The target, a tetratricopeptide repeat protein: MSRIEKLLEFMKTSGKDSFLQHALALEYIKVDKDEEARKLFNELLLREPTYIGSYYHLGKLLERVADFDKAIRIYKRGMEEAKKAGDQHSYNELQGALEDLEE

The starting binder, a 125-residue nanobody: EVQLVESGGGLVQPGGSLTLSCAASGFPFSIFNMAWYRQAPGKKRELVAGITSRGSTKYMDSVKGRFTISRDNAKNSVYLQMNSLRAEDTAVYYCATSLENYLTILVDDSDWDLWGQGTLVTVSS

Structure prediction before any mutation:
Amino acid sequence: MSRIEKLLEFMKTSGKDSFLQHALALEYIKVDKDEEARKLFNELLLREPTYIGSYYHLGKLLERVADFDKAIRIYKRGMEEAKKAGDQHSYNELQGALEDLEE
Amino acid sequence: EVQLVESGGGLVQPGGSLTLSCAASGFPFSIFNMAWYRQAPGKKRELVAGITSRGSTKYMDSVKGRFTISRDNAKNSVYLQMNSLRAEDTAVYYCATSLENYLTILVDDSDWDLWGQGTLVTVSS
């Protein structure tokens, strides 16, 4: 059973779980299923805007599909949430990605 | 389930009024910006009105003075009061929200991350 199939099976029994949705989105990125990954990140971050780890990966996905304006806005949203949570590591990671994109 | 559900559409005569409602569920509605879009047959979907989480509003020029967007955070709902309806207002109306928190996100449909299924408004005599 593939890792994607295992994660989908777990999600059937666990309901809406941000850790599982994040993990599945990353697996979809590995197999170039960008729209599926984007959909998962959107649903996750609408439900749980404080799941900070997903902002970086969603921003990178948006860069890959050349939606640079939205990537900038997503990085900035993630930085706002990281600042509110006192998560300096995530803030610095997002800030670095934003600065690289705005050059 | 994260979703938006529109209601209140129907058949109305020119000059009439309707109130559209959009019920949000599964997410912390009060911190998200909301918009109403519409799509007439054969046309692209267009922004009608937007409202920020803090209550600031924007309107397309053709509906200013006739339509009012509002929100009720206690009921997780956004509304569109439509007055002085015209035949050209006939469309499917959609509610939308976005992960973004900037006032400028009221500019085009690529910036919106969740859409309702739509409610039909028909203005006809």
């Amino acid at each position: 059973m593939s890792r994607i199939e295992k994660l989908l099976e777990f999600m059937k029994t666990s309901g809406k779980d941000s850790f599982l949705q994040h993990a599945l989105a990353l697996e979809y990125i590995k197999v170039d299923k960008d729209e599926e990954a984007r959909k998962l990140f959107n649903e996750l971050l609408l439900r749980e805007p404080t799941y900070i780890g997903s902002y970086y990966h969603l921003g990178k996905l948006l860069e890959r599909v050349a939606d640079f304006d939205k990537a900038i806005r997503i990085y900035k949203r993630g930085m706002e949430e990281a600042k509110k949570a006192g998560d300096q590591h995530s803030y610095n990671e997002l800030q670095g990605a934003l600065e690289d994109l705005e050059e | 389930e994260v979703q938006l559900v529109e209601s209140g559409g129907g058949l109305v005569q020119p000059g009439g009024s309707l109130t559209l409602s959009c019920a949000a569920s599964g997410f912390p509605f009060s911190i998200f910006n909301m918009a109403w879009y519409r799509q007439a047959p054969g046309k692209k979907r267009e922004l009608v009105a937007g409202i920020t989480s803090r209550g600031s509003t924007k309107y397309m020029d053709s509906v200013k003075g006739r339509f009012t967007i509002s929100r009720d955070n206690a009921k997780n709902s956004v509304y569109l009061q439509m007055n002085s309806l015209r035949a050209e207002d006939t469309a499917v109306y959609y509610c939308a929200t976005s992960l973004e928190n900037y006032l400028t996100i009221l500019v085009d449909d690529s910036d919106w991350d969740l859409w309702g299924q739509g409610t039909l408004v028909t203005v006809s005599s």

The site is mostly helical. Target residues L45, L46, P49 and I74 offer hydrophobic surface, next to the positively charged K70, R73 and R77. The nanobody lays CDR1 against target L46 and P49, while CDR3 reaches both the hydrophobic and the charged parts. Numbering is sequential along each chain and follows no antibody scheme.

All structures and binding effects here are computed, not measured. Each mutant is compared with the template, meaning the best design so far.

Q: What does Y102W do in CDR3?

A: Predicted affinity falls steeply. The tyrosine rests against target R73, and the tryptophan mutant has no reliable pose. The larger ring may be hard to accommodate.

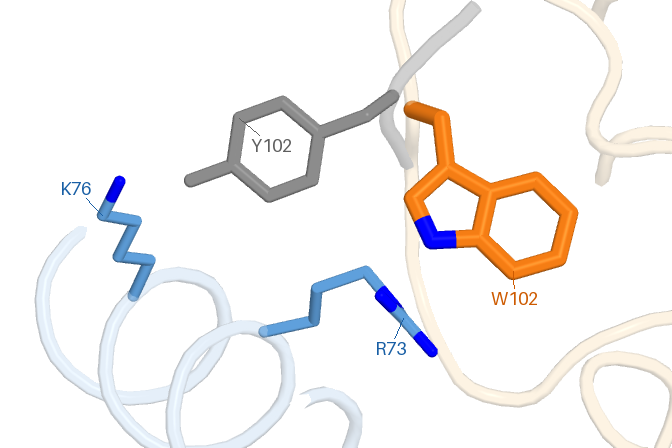
Y102W overlaid on the template's pose near target R73 and K76, with the old side chain gray, the new one orange and target residues blue. The close-ups each come from a single predicted structure, whose polar contacts are dashed; the description keeps to bonds found in a majority of the models.

Q: How does W112D, further along CDR3, fare?

A: Computed binding goes down. The tryptophan only grazes target K70, and the mutant cannot be placed with confidence. An acid near a lysine sounds attractive, but the ring may help hold the loop in shape.

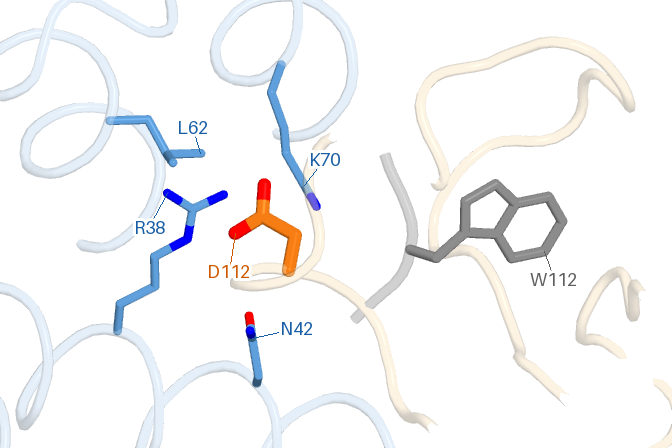
W112D on the template's pose, with target R38, N42, L62 and K70.

Q: What about a small side chain at 102, with Y102S?

A: It is predicted to be deleterious. Serine removes the ring that lies against target R73, and no dependable pose emerges. The starting loop may need that support.

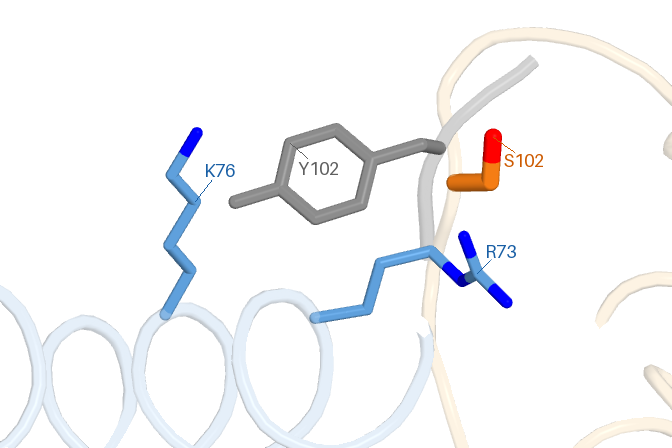
Y102S on the template's pose, beside target R73 and K76.

Q: What happens with N101D in CDR3?

A: Predicted affinity decreases. The asparagine sits against target R77, so aspartate could in principle pair with that arginine. The mutant's placement is uncertain, however, and the contacts offer no explanation.

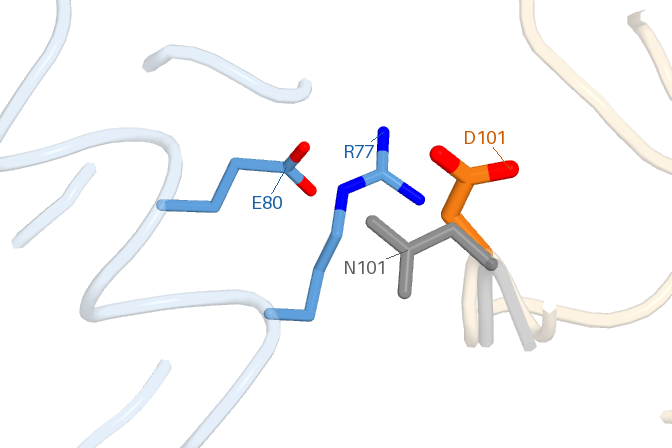
N101D on the template's pose, with target R77 and E80.

Q: How does CDR1 respond to P28W?

A: The mutant is less likely to bind, by the model. The binder's proline meets target P49 ring to ring, while tryptophan leaves the pose unresolved. A compact residue may fit this spot more easily.

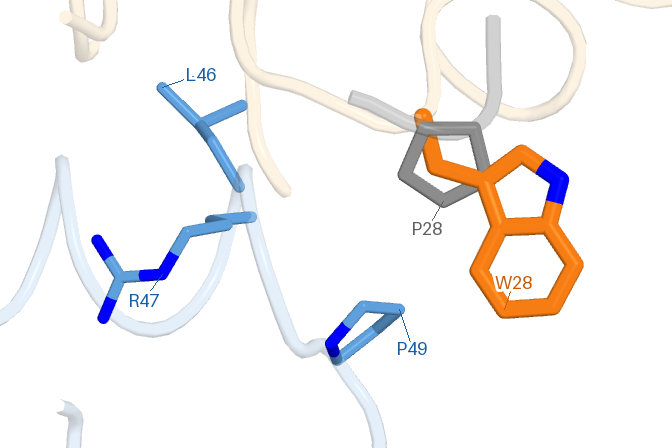
P28W near target L46, R47 and P49.

Q: And removing a side chain, with N101G?

A: Computed binding drops. Glycine lacks the side chain that leans on target R77, and the model settles on no clear pose. Added flexibility may be costly in this version of CDR3.

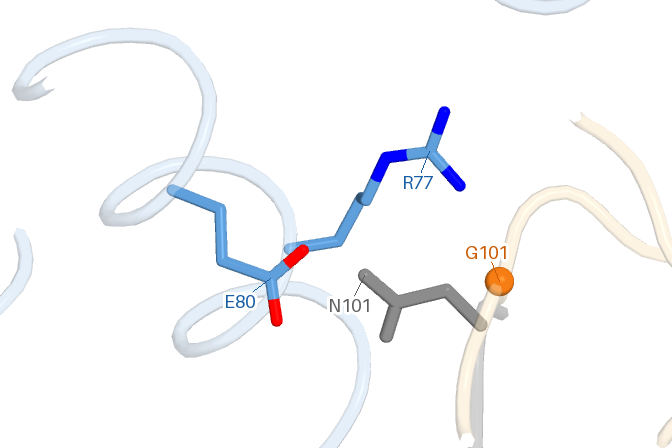
N101G beside target R77 and E80.

Q: What does the pair E100N/N101D do?

A: Predicted affinity falls. The pair moves a negative charge one step along CDR3, removing the glutamate that forms a salt bridge with target R73 and changing the neighbour of target R77. No trustworthy pose results, and E100N's own share is unknown.

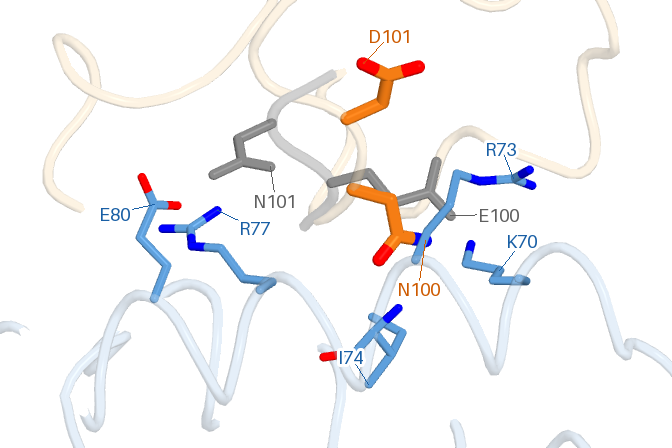
E100N/N101D on the template's pose, with target K70, R73, I74, R77 and E80.

Q: What comes of D113T, near the end of CDR3?

A: Computed binding goes down sharply. The aspartate touches target N42 and forms a salt bridge with target K70. Threonine cannot supply that charge, a likely reason for the loss, though its own contacts are too uncertain to read.

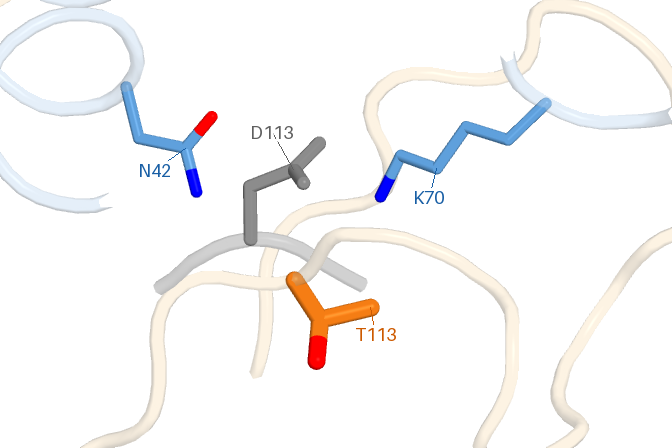
D113T on the template's pose, with target N42 and K70.

Q: What if an acid is shortened, with E100D?

A: Predicted affinity rises, and this mutant becomes the template. Glutamate touches target K70 and R73 but forms a salt bridge only with R73. Aspartate, one methylene shorter, bridges both, which suggests that its charge is better placed. Binder S98 also gains a hydrogen bond to target K70, while binder Y102 loses its contact with target R73.

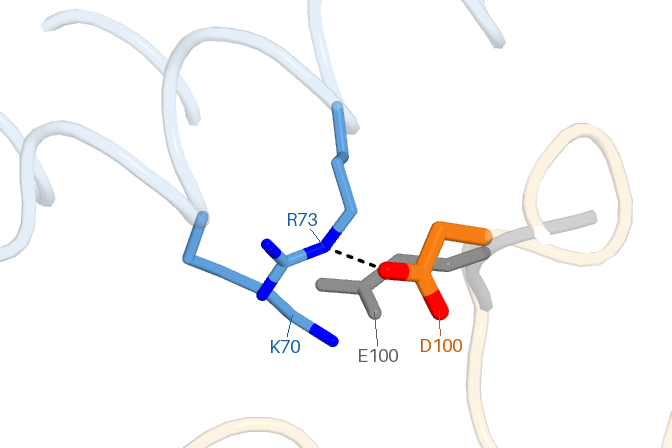
E100D with target K70 and R73.

Q: How does N101W fare?

A: The substitution is predicted to be deleterious. Tryptophan lies against target R77 just as asparagine does, so the extra bulk finds no new partner. The contacts alone do not explain the decline.

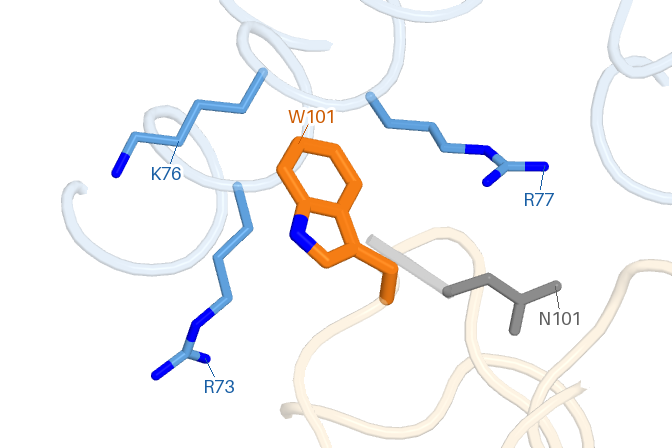
N101W near target R73, K76 and R77.

Q: What does L103P do in CDR3?

A: Computed binding goes up, and L103P joins E100D in the template. Neither leucine nor proline keeps a steady contact with the target, but neighbouring binder Y102 returns to target R73. Proline restricts the backbone, so it may favor a loop shape that suits the site.

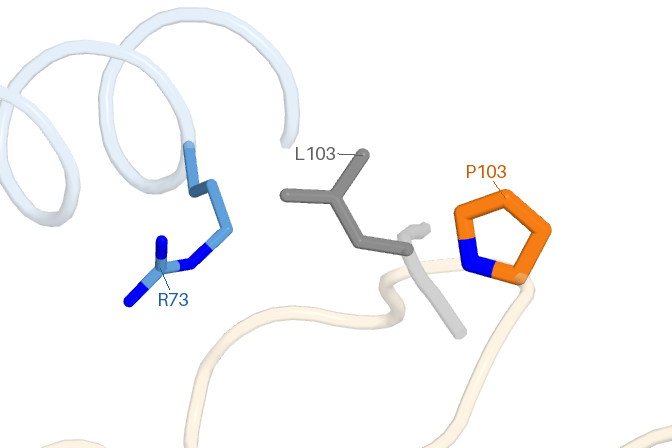
L103P with target R73.

Q: What about trimming a CDR3 leucine, with L99V?

A: Predicted affinity holds about level, so the template stays. Valine reaches the same target residues as leucine: N42, L45, L46 and I74. A backbone hydrogen bond to target R77 is lost, but the smaller side chain seems sufficient for this largely hydrophobic patch.

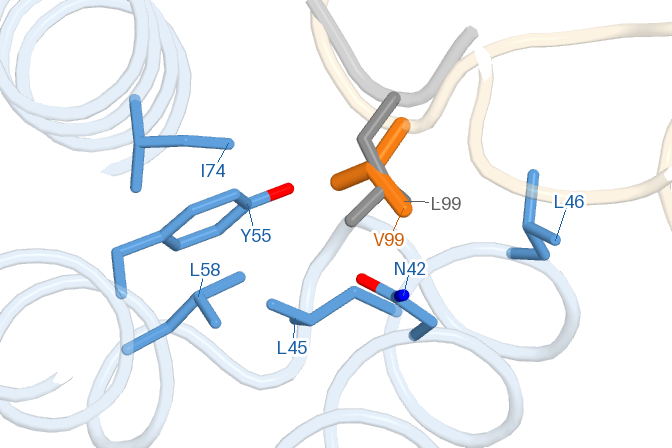
L99V among target N42, L45, L46, Y55, L58 and I74.

Q: How does Y102S behave on the current template?

A: This time it is predicted to be neutral, and it is not kept. Serine only brushes target R73, where tyrosine makes full contact. The same substitution lowers computed binding in the starting design, so E100D and L103P may have made the loop less dependent on the ring.

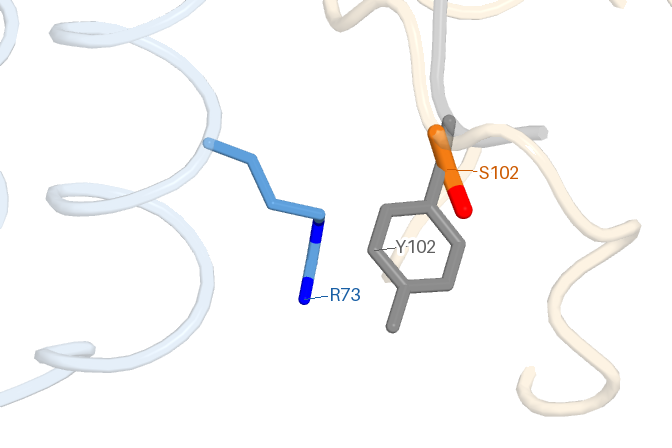
Y102S beside target R73.

Q: What does an acid in CDR1, I31E, do?

A: Computed binding is essentially unchanged, and the template keeps isoleucine. That side chain rests on target P49, whereas glutamate only skims target P49 and R77. No salt bridge forms with the arginine.

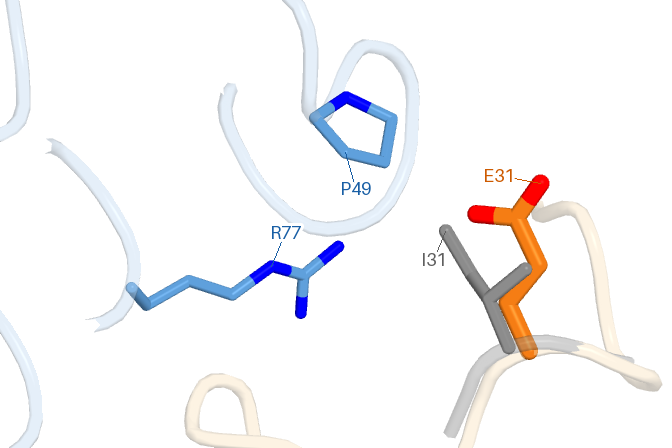
I31E with target P49 and R77.

Q: What happens with L106Y/D113K in CDR3?

A: The mutant is far less likely to bind, by the model, and its pose changes. Binder L106 lies against target R73, but tyrosine finds no lasting partner. Position 113 gives up target N42 and the K70 salt bridge, and the new lysine meets target F19. Repulsion from target K70 is plausible and fits the D113T result, though neither substitution is tested alone.

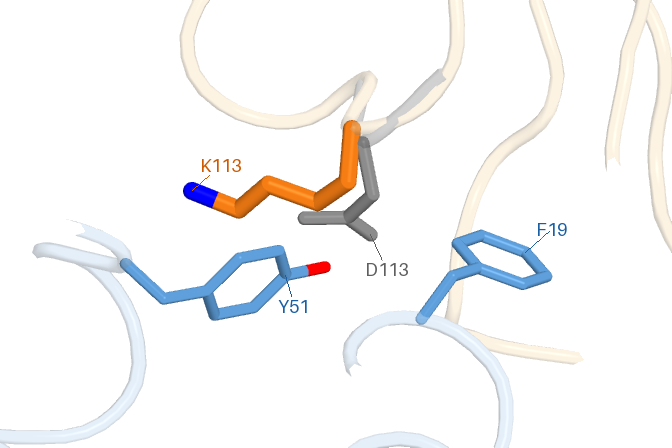
D113K with target F19 and Y51, the old binder laid onto the new pose.

Q: What do L99V/Y102S do together?

A: Predicted affinity increases, and both enter the template. Valine keeps the contacts with target N42, L45, L46 and I74, this time along with the backbone hydrogen bond to target R77. Serine makes only glancing contact with target R73. Meanwhile, target R77 gains hydrogen bonds to the backbones of binder I31 and D100, plus a contact with binder F32. Each substitution alone is predicted to be neutral on the same template, so the two smaller side chains may jointly let the loops settle around that arginine.

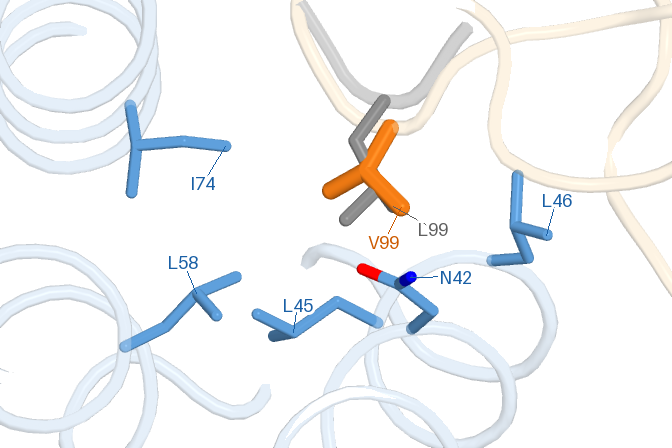
L99V with target N42, L45, L46, L58 and I74.

Q: How does P28T/N101G fare?

A: The pair is predicted to be neutral and is not carried forward. Threonine loses proline's contact with target P49. Glycine gives up asparagine's hydrogen bond to target E80 and its close contact with target R77, only grazing that residue and R73. Binder D100 gains target I74 while binder V99 loses target L45. The contacts do not make clear why these losses are tolerated.

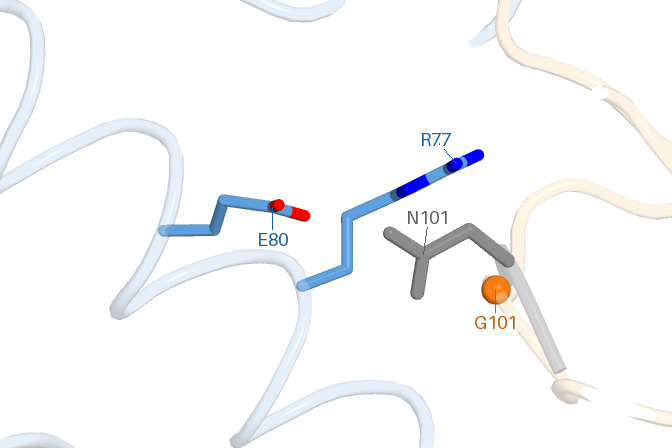
N101G near target R77 and E80.

Q: What about a leucine in both CDR1 and CDR3, with G26L/S102L?

A: Predicted affinity falls a long way. Position 26 stays at the fringe of target R47, and leucine at 102 makes fuller contact with target R73 than serine does. Elsewhere, binder V2 loses target L46, and target R77 loses both its hydrogen bond to binder I31 and its contact with binder F32. Either leucine could be displacing the loops.

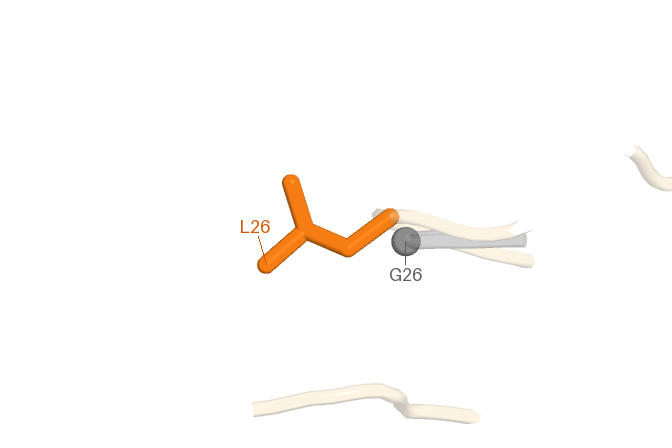
G26L, with no target residue close enough to be drawn.

Q: What does P28W/I31W do in CDR1?

A: It is predicted to be strongly deleterious. Both positions keep their contact with target P49. Binder W28 adds target T50 and a backbone-to-backbone hydrogen bond with target L46, while binder W31 lies against target R77 and E81. However, target R77 loses its hydrogen bonds to the binder backbone at 31 and 99 and its contact with binder F32, and binder V99 loses target L45. The large rings seem to gain contacts at the rim at the expense of those in the centre.

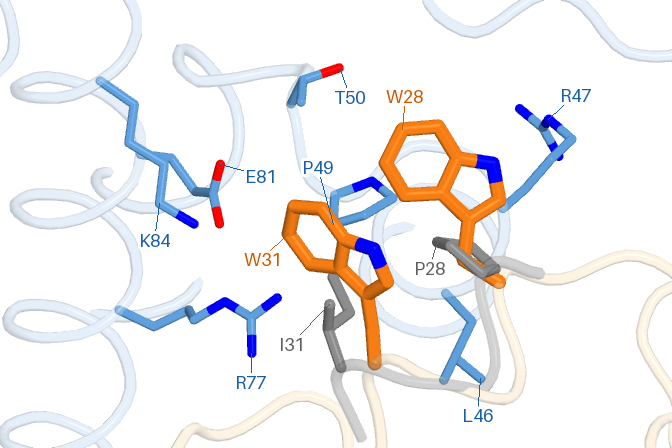
P28W/I31W with target L46, R47, P49, T50, R77, E81 and K84.

The best design overall carries L99V/E100D/Y102S/L103P. Its predicted affinity is far above that of the start, and its interface is modelled with confidence.

Its sequence: EVQLVESGGGLVQPGGSLTLSCAASGFPFSIFNMAWYRQAPGKKRELVAGITSRGSTKYMDSVKGRFTISRDNAKNSVYLQMNSLRAEDTAVYYCATSVDNSPTILVDDSDWDLWGQGTLVTVSS

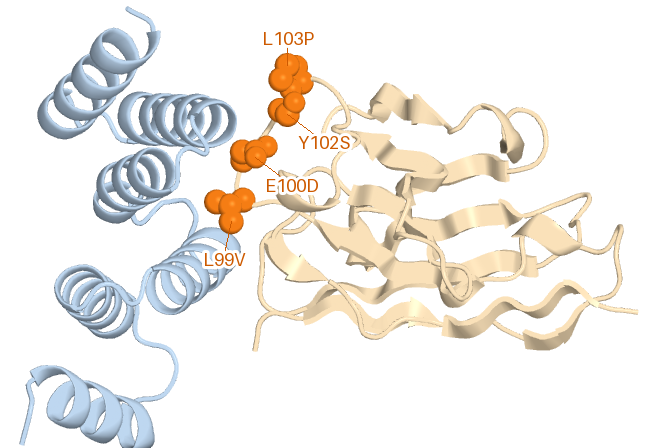
The whole final complex, with the target pale blue, the binder pale orange and side chains that differ from the start as orange spheres.

For this target, the predictions favor precisely placed acids facing its K70 and R73. Aspartate at binder position 100 pairs with both, binder D113 pairs with K70 and hydrogen-bonds to target N42, and binder D111 pairs with R73. Extra acids at binder positions 31, 101 or 112 bring no predicted gain.

They also favor hydrophobic cover for target L45, L46, P49 and I74. Binder position 99 takes an aliphatic side chain, with valine preferred when paired with serine at 102, and binder V2, F27, P28, I31, F32 and L114 complete the cover. Target R77 is held by the binder backbone at 31, 99 and 100, flanked by binder F32 and N101, whose asparagine also reaches target E80. Proline at binder 103 appears to help through loop shape.

The predictions argue against removing or reversing the charge at binder 113, replacing W112 with aspartate, and putting tryptophan at 28, 101 or 102. More generally, they disfavor added bulk that comes with a looser hold on target R77, even when it makes new contacts of its own.